Researcher: The target is a DUF2188 family protein from a Chitinophaga species, with this sequence: MPWYNGDYPPSYKNKPVKVRNKAVEIANALLAEGMPEGVAIATGLKRARETFSNKNANKSRKKPLSTKRSRAKSDDEDSHV

The starting binder is a nanobody, numbered sequentially along its chain: QVQLVESGGGLVQAGGSLRLSCGASGTISDLDATGWYRQASGKQRELVASIFINGATTYADSVKGRFTISRDNAKNTVYLQMNSLKPEDTAVYYCKALSTGGIRAKSYWGQGTQVTVSS

Folding the sequences together gives this model.
């Protein structure tokens, strides 16, 4: 059964919102291609995780921000690239 | 970008067999689903068969036991083997591929190939 309007399969409950929304999109598309629901749910999650697991390969500028504060918010912040 | 080209359509007598091929410019093994749809004159396009990235297949009830979908990754090709053909199988057959790896799911369609089954 397809999921709309923010709905999702129970197994997606504890997934990050970006992963969950992508997984629902994929699962709905697979259901439209005739995939059985259980397989579509599992495949949708797997593919969604793969989609977002490569985000660190894009060289995110900041990974942790534990003790280092971002640069002070002042007019000078704009001087950087 | 994926481009799909169907081939293998034609005229065949009822009870006969035909094999459709769908060749892809991209790697088909990376597509989440590839399948065949058909549209008879004056009717809605309907799913015939799909093969998924994990190898699972599905079929419309009207073709189960007569049609077989398969994939050859080395040839970048998906096949539809159609046996025991009936006049009601007459339609334009379209290859469709689904990719979900981008920002949004994306479907690709071939141009279609005519299958005509004479009585």
């Amino acid at each position: 059964m397809p999921w709309y309007n923010g709905d999702y399969p129970p197994s997606y409950k504890n997934k990050p919102v970006k992963v969950r929304n992508k997984a629902v999109e994929i699962a709905n598309a697979l259901l439209a291609e005739g995939m059985p629901e259980g397989v579509a749910i599992a495949t949708g999650l797997k593919r969604a995780r793969e989609t977002f697991s490569n985000k660190n390969a894009n060289k995110s500028r900041k990974k942790p921000l534990s003790t280092k504060r971002s640069r002070a918010k002042s007019d000078d912040e704009d001087s950087h690239v | 970008q994926v481009q799909l080209v169907e081939s293998g359509g034609g005229l065949v007598q009822a009870g006969g067999s035909l094999r459709l091929s769908c060749g892809a410019s991209g790697t088909i093994s990376d597509l989440d689903a590839t399948g065949w749809y058909r549209q008879a004159s004056g009717k809605q396009r309907e799913l015939v068969a799909s093969i998924f990235i994990n190898g699972a297949t599905t079929y419309a009830d009207s073709v189960k036991g007569r049609f077989t979908i398969s994939r050859d990754n080395a040839k970048n090709t998906v096949y539809l083997q159609m046996n025991s053909l009936k006049p009601e199988d007459t339609a334009v057959y379209y290859c469709k591929a689904l990719s979900t790896g981008g920002i949004r799911a994306k479907s690709y369609w071939g141009q279609g190939t005519q299958v005509t089954v004479s009585s």

Where does it sit?

Modeller: On a mostly helical surface, including target K22, E25, I26, A29, L30, E33 and R47, and the loop from G34 to P36. All structures and binding outcomes here are computer predictions, not measurements.

Researcher: Each step alters the incumbent, the best binder so far. Binder F52, in CDR2, rests against target L30, E33 and M35. Does F52→N help, hurt or make no difference?

Modeller: It is predicted to hurt, leaving no reliable pose. Small, polar asparagine probably cannot cover that largely hydrophobic patch.

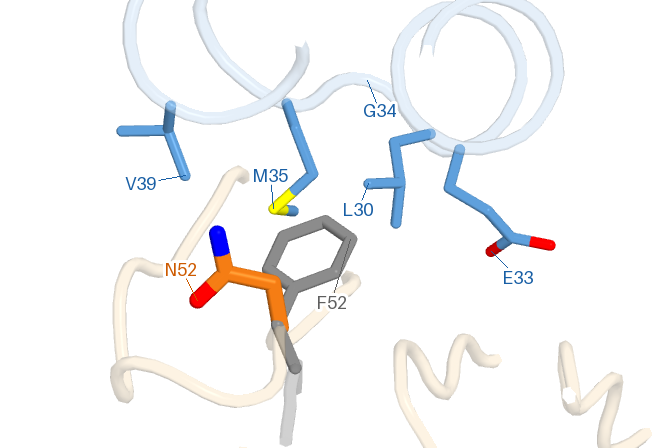
F52→N near target L30, E33 and M35, with the old side chain gray, the new orange and target residues blue. The close-ups each come from a single predicted structure, whose polar contacts are dashed; some don't hold up in repeat predictions, and the text doesn't count them.

Researcher: R104, in CDR3, only grazes target K22 and E25. Briefly, R104→S and binding?

Modeller: No predicted effect. Serine grazes the same pair, so arginine seems to add little.

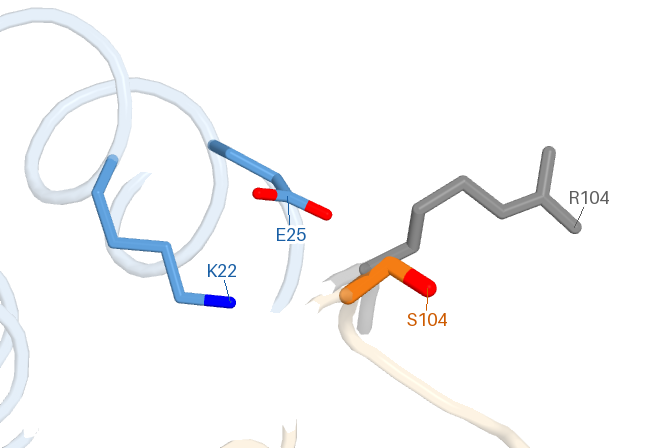
R104→S beside target K22 and E25.

Researcher: T100, in CDR3, touches target I26, and its backbone hydrogen-bonds to K22. Is the T100→V variant a poorer binder?

Modeller: No, it is predicted to be far better, and becomes the incumbent. Valine loses that bond but packs against target I26 and R47, while binder Y37 gains a hydrogen bond to target A32's backbone. Exchanging a hydroxyl for a methyl probably suits these nonpolar surroundings.

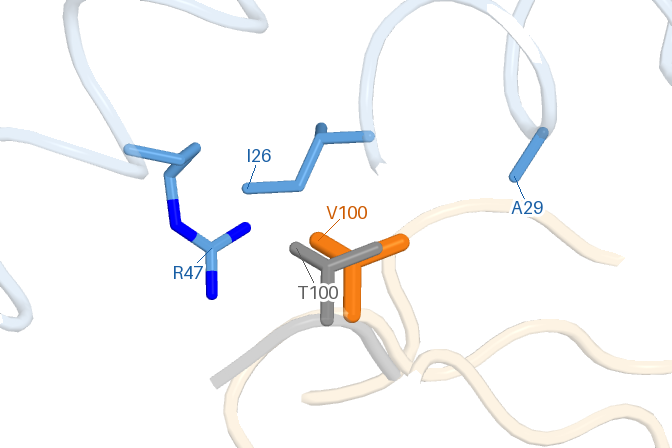
T100→V among target I26, A29 and R47.

Researcher: S50, in CDR2, touches target E33 and hydrogen-bonds to its backbone. What is expected of S50→G?

Modeller: Likely much impaired binding. Glycine makes no lasting contact, and binder L47 also loses target E33. The serine hydroxyl appears to be an anchor.

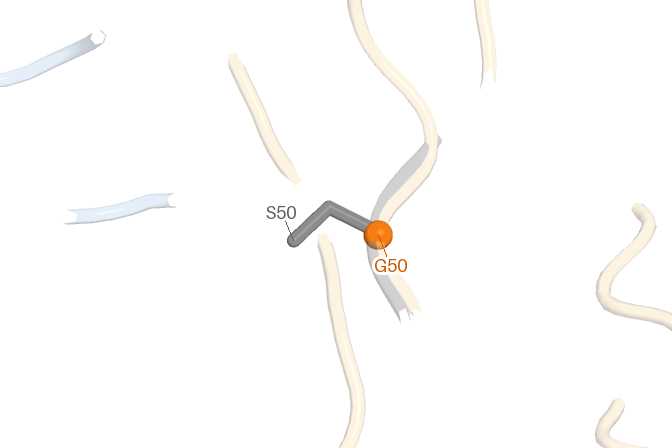
S50→G, with the old binder overlaid on the new pose.

Researcher: In CDR3, S99 has no steady contact, while V100 meets target I26 and R47. Does S99→D + V100→T weaken binding?

Modeller: Yes, it is predicted to be weaker. Aspartate finds no partner; threonine keeps target I26 and hydrogen-bonds to R47. Losing valine plausibly costs something, though aspartate may contribute.

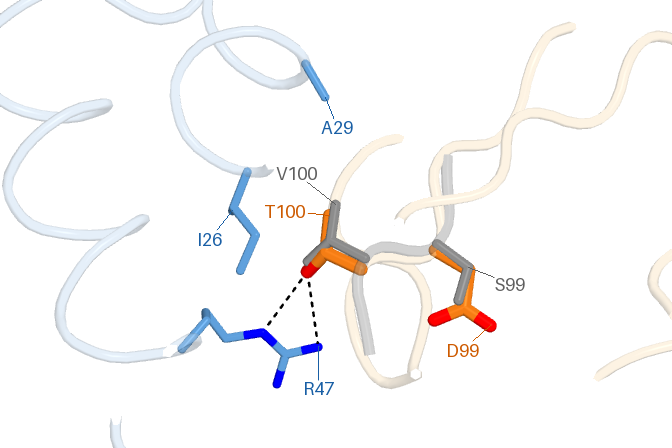
S99→D + V100→T near target I26, A29 and R47.

Researcher: F52 still covers target L30, E33 and M35. With V100 present, does F52→N lose affinity?

Modeller: Yes, a large loss is predicted, again without a dependable pose. Valine evidently cannot compensate for the ring.

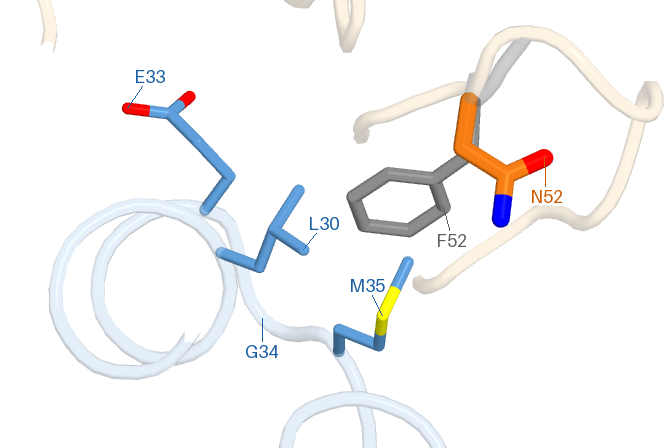
F52→N overlaid on the earlier pose, near target L30, E33 and M35.

Researcher: F52 has those same contacts, and the backbone of I103, in CDR3, hydrogen-bonds to target K22. How do you rate F52→K + I103→E?

Modeller: It hurts badly in the prediction, and no convincing pose emerges. Losing phenylalanine could suffice, given the asparagine results, but the two substitutions cannot be separated.

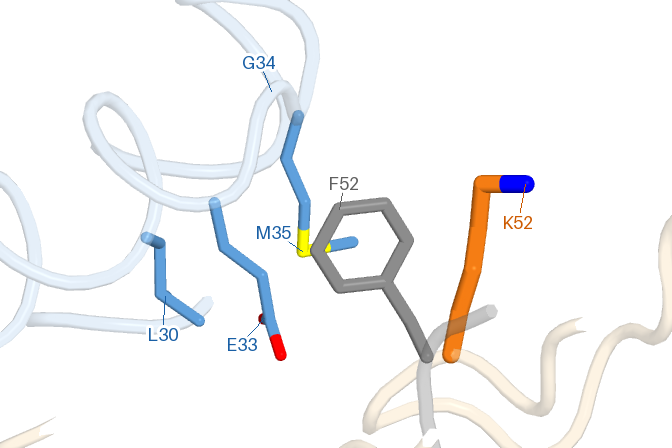
F52→K near target L30, E33 and M35.

Researcher: G101, in CDR3, brushes target R47 and T51. What does G101→Q do to binding?

Modeller: It is predicted to impair it. Glutamine merely brushes target R47, and the contacts offer no clear explanation.

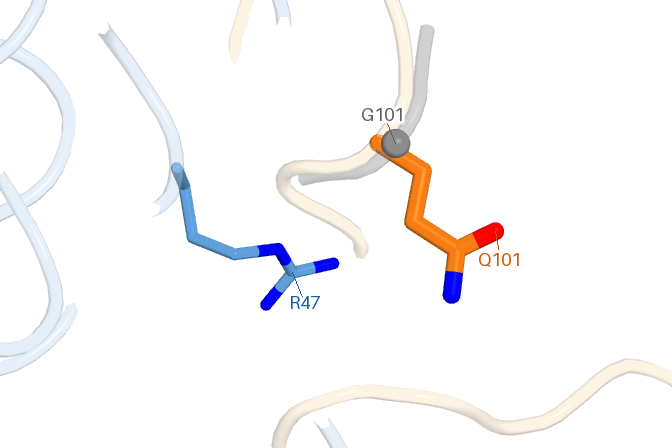
G101→Q near target R47, with the old binder overlaid on the new pose.

Researcher: In CDR3, K96 forms a salt bridge with target E33, and L98 touches A29, L30 and E33. Does K96→N + L98→M make a poorer binder?

Modeller: Yes, far poorer by prediction, with no trustworthy pose. Neutral asparagine cannot form the salt bridge, a likely cause, although methionine may also fit poorly.

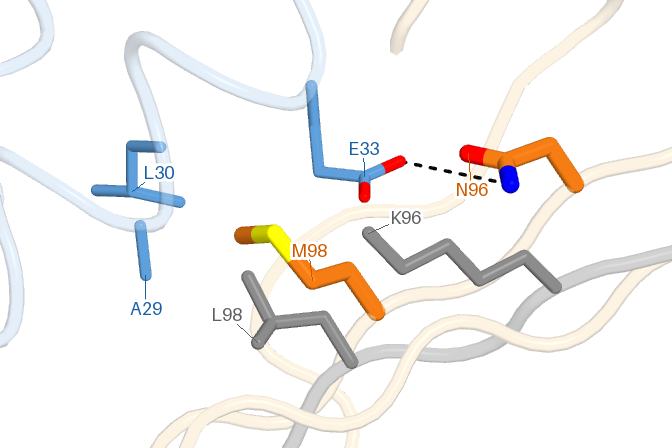
K96→N + L98→M near target A29, L30 and E33.

Researcher: What is the expected outcome of K96→Y alone, replacing that same partner of target E33?

Modeller: Likely severely impaired binding, with the pose uncertain. Tyrosine is bulky and uncharged, and both variants here suggest that the glutamate needs its positive partner.

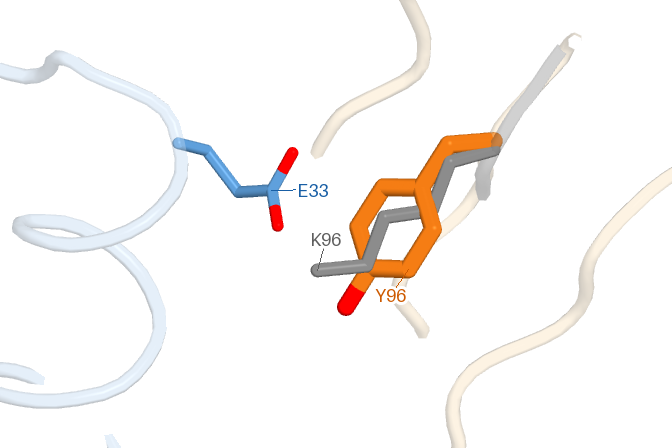
K96→Y overlaid on the earlier pose, beside target E33.

Researcher: A56, in CDR2, has no steady target contact. Does A56→L weaken binding?

Modeller: No, predicted binding is stronger, making this the incumbent. Leucine reaches target M35, and the added hydrophobic contact apparently outweighs binder T58's lost hydrogen bond to target G34's backbone.

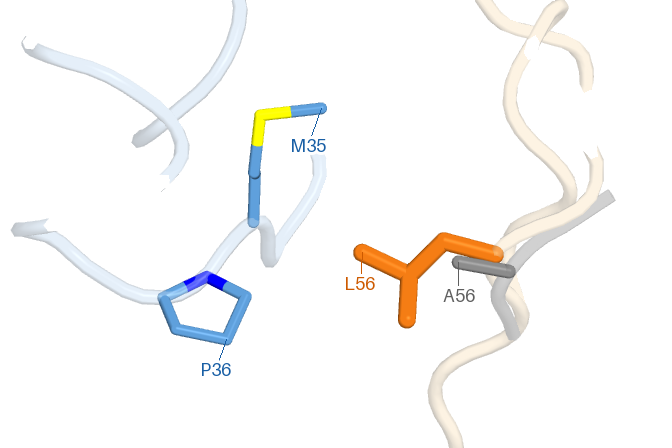
A56→L beside target M35 and P36.

Researcher: I53, in CDR2, makes no lasting contact, and the backbone of A105, in CDR3, hydrogen-bonds to target E25. Does I53→R + A105→I cost affinity?

Modeller: No, it gains predicted affinity, and both substitutions enter the incumbent. Isoleucine trades that bond for packing against target E25, I26 and A29, while arginine sits near the like-charged target R47. Binder L56 shifts from target M35 to P36, V100 packs against target R47, and L98 loses target E33. The broader helix coverage is a plausible reason, but neither substitution is tested alone.

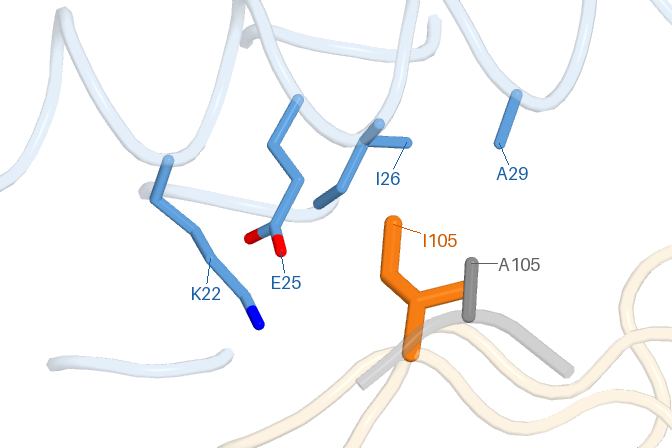
A105→I among target K22, E25, I26 and A29.

Researcher: A33, in CDR1, lies against target E33. Is A33→Y helpful, harmful or neutral?

Modeller: Harmful, the prediction says. Tyrosine touches and hydrogen-bonds to target E33, but binder L47 and K96 lose their packing there, and S50 its hydrogen bond. The ring probably crowds out existing partners.

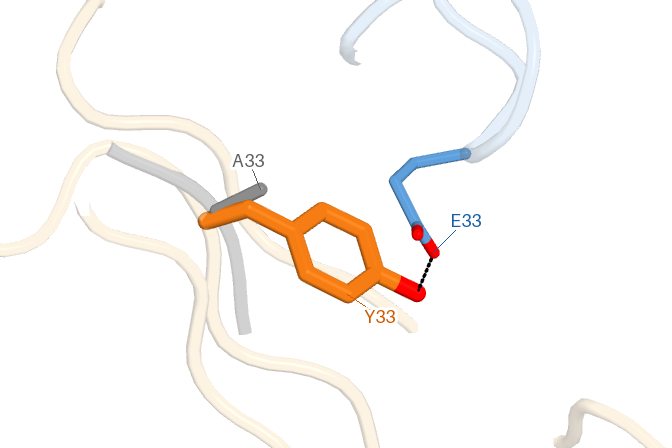
A33→Y beside target E33.

Researcher: L56 now rests on target P36. In short, L56→Y and binding?

Modeller: Predicted binding suffers. Tyrosine also rests on target P36, so the contacts leave the difference unexplained.

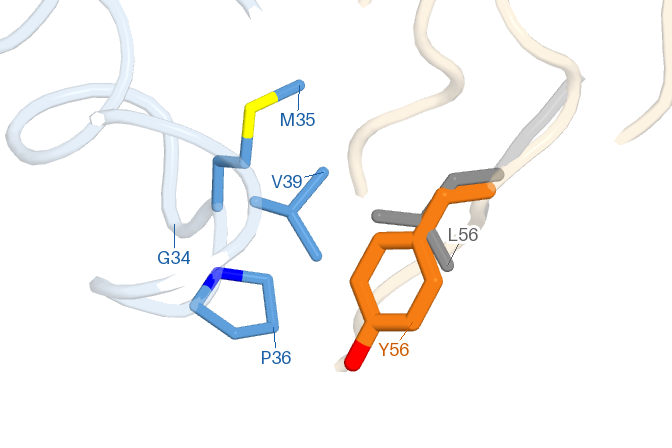
L56→Y near target G34, M35, P36 and V39.

Researcher: R53 sits close to target R47. Is the R53→K variant a poorer binder?

Modeller: No, it is predicted to be equivalent, so arginine stays. Lysine keeps the same positive charge near target R47, presumably changing little.

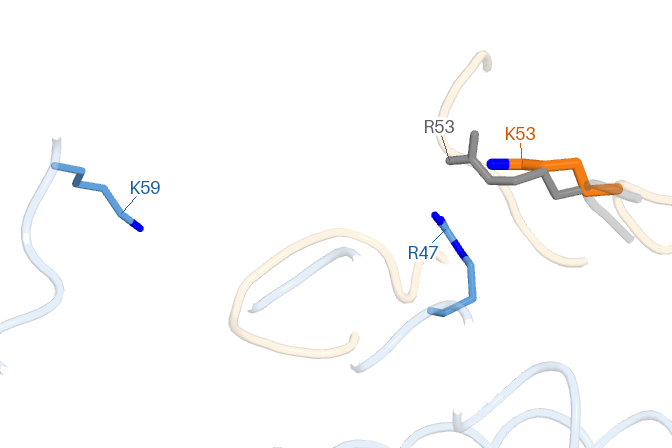
R53→K near target R47 and K59.

Researcher: G101 still skims target R47 and T51. What do you expect from G101→L?

Modeller: Likely comparable binding, so glycine stays. Leucine packs against both, and binder R53 gains contact with target R47. Leucine is tolerated better than glutamine, but why the extra packing brings no gain is unclear.

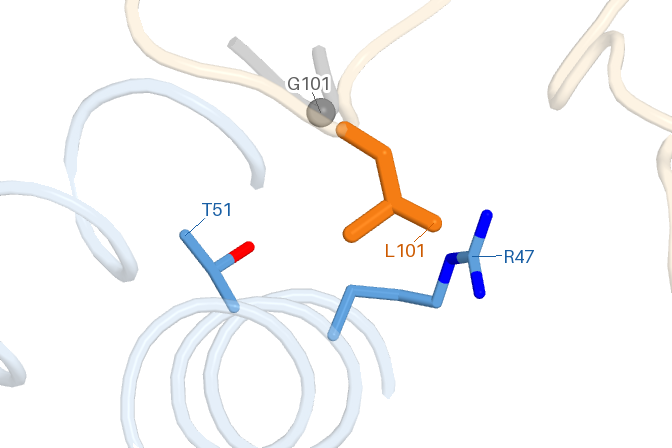
G101→L beside target R47 and T51.

Researcher: T27, in CDR1, has no steady contact, and L98 touches target A29. Does T27→D + L98→I weaken binding?

Modeller: No, predicted binding is essentially unchanged, and neither is kept. Aspartate finds no partner, while isoleucine touches target A29 and E33, probably filling leucine's role.

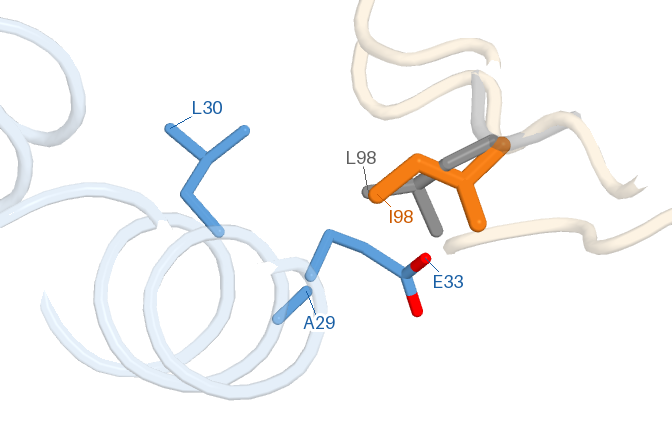
L98→I near target A29, L30 and E33.

Researcher: G102, in CDR3, hydrogen-bonds to target K22 through its backbone. Does G102→T lose affinity?

Modeller: No, predicted affinity is preserved, and the incumbent stands. Threonine retains the bond, presumably because it needs no particular side chain.

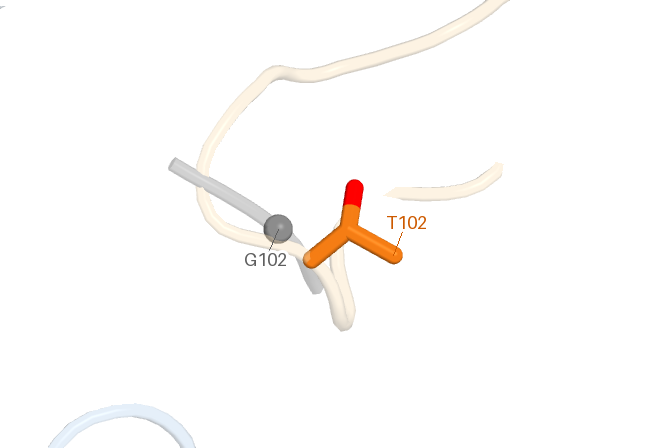
Close-up of G102→T.

Researcher: I103 also bonds to target K22 through its backbone. Does I103→L help, hurt or neither?

Modeller: It is predicted to be neutral. Leucine keeps the bond and adds contact with target K55, without evident benefit, so isoleucine stays.

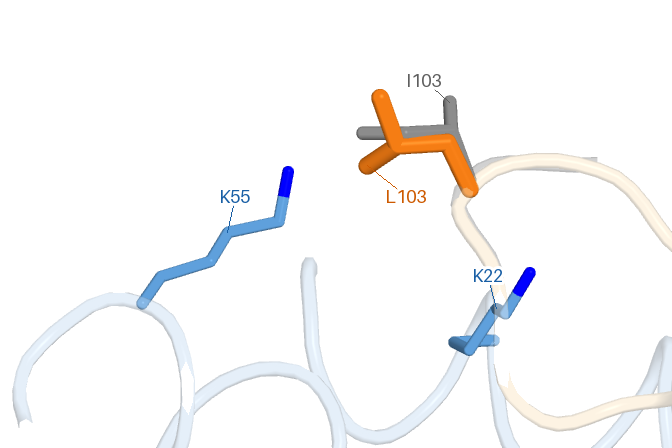
I103→L near target K22 and K55.

Researcher: Which design is best overall?

Modeller: The one carrying I53→R + A56→L + T100→V + A105→I. It has a confidently modelled interface and is predicted to bind far better than the start.

Its sequence is: QVQLVESGGGLVQAGGSLRLSCGASGTISDLDATGWYRQASGKQRELVASIFRNGLTTYADSVKGRFTISRDNAKNTVYLQMNSLKPEDTAVYYCKALSVGGIRIKSYWGQGTQVTVSS

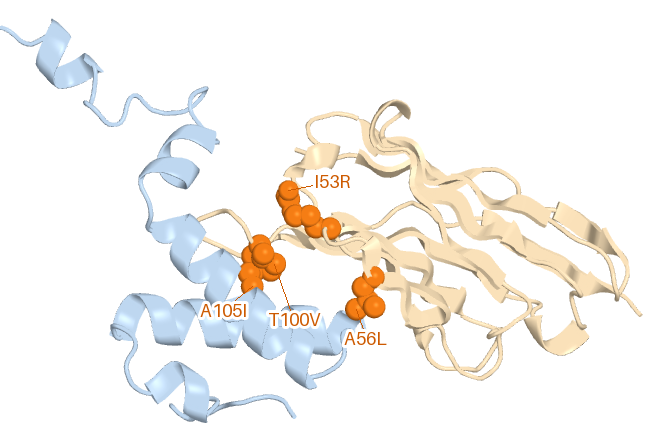
The final complex, with the target pale blue, the binder pale orange and side chains that differ from the start as orange spheres.

Researcher: What does this target want from a binder?

Modeller: The predictions favor surrounding target E33 with a positive lysine at binder 96, a serine hydroxyl at 50 and a small residue at 33, alongside the hydrogen bond from framework Y37. Binder D32 pairs with target R47, though it is never varied.

They also favor hydrophobic coverage: phenylalanine at binder 52 over target L30 and M35, valine at 100 against target I26, leucine at 56 on the target's loop, and leucine or isoleucine at 98 over target A29. Isoleucine at 105 extends that coverage, but its benefit is seen only together with R53. Binder 102 and 103 hold target K22 through their backbones and, like 104, tolerate some change.

They argue against polar replacements for binder F52, removing K96's charge or S50's hydroxyl, tyrosine at 33 or 56, and glutamine at 101. An added contact is no guarantee of better predicted binding, especially if it displaces the partners of target E33.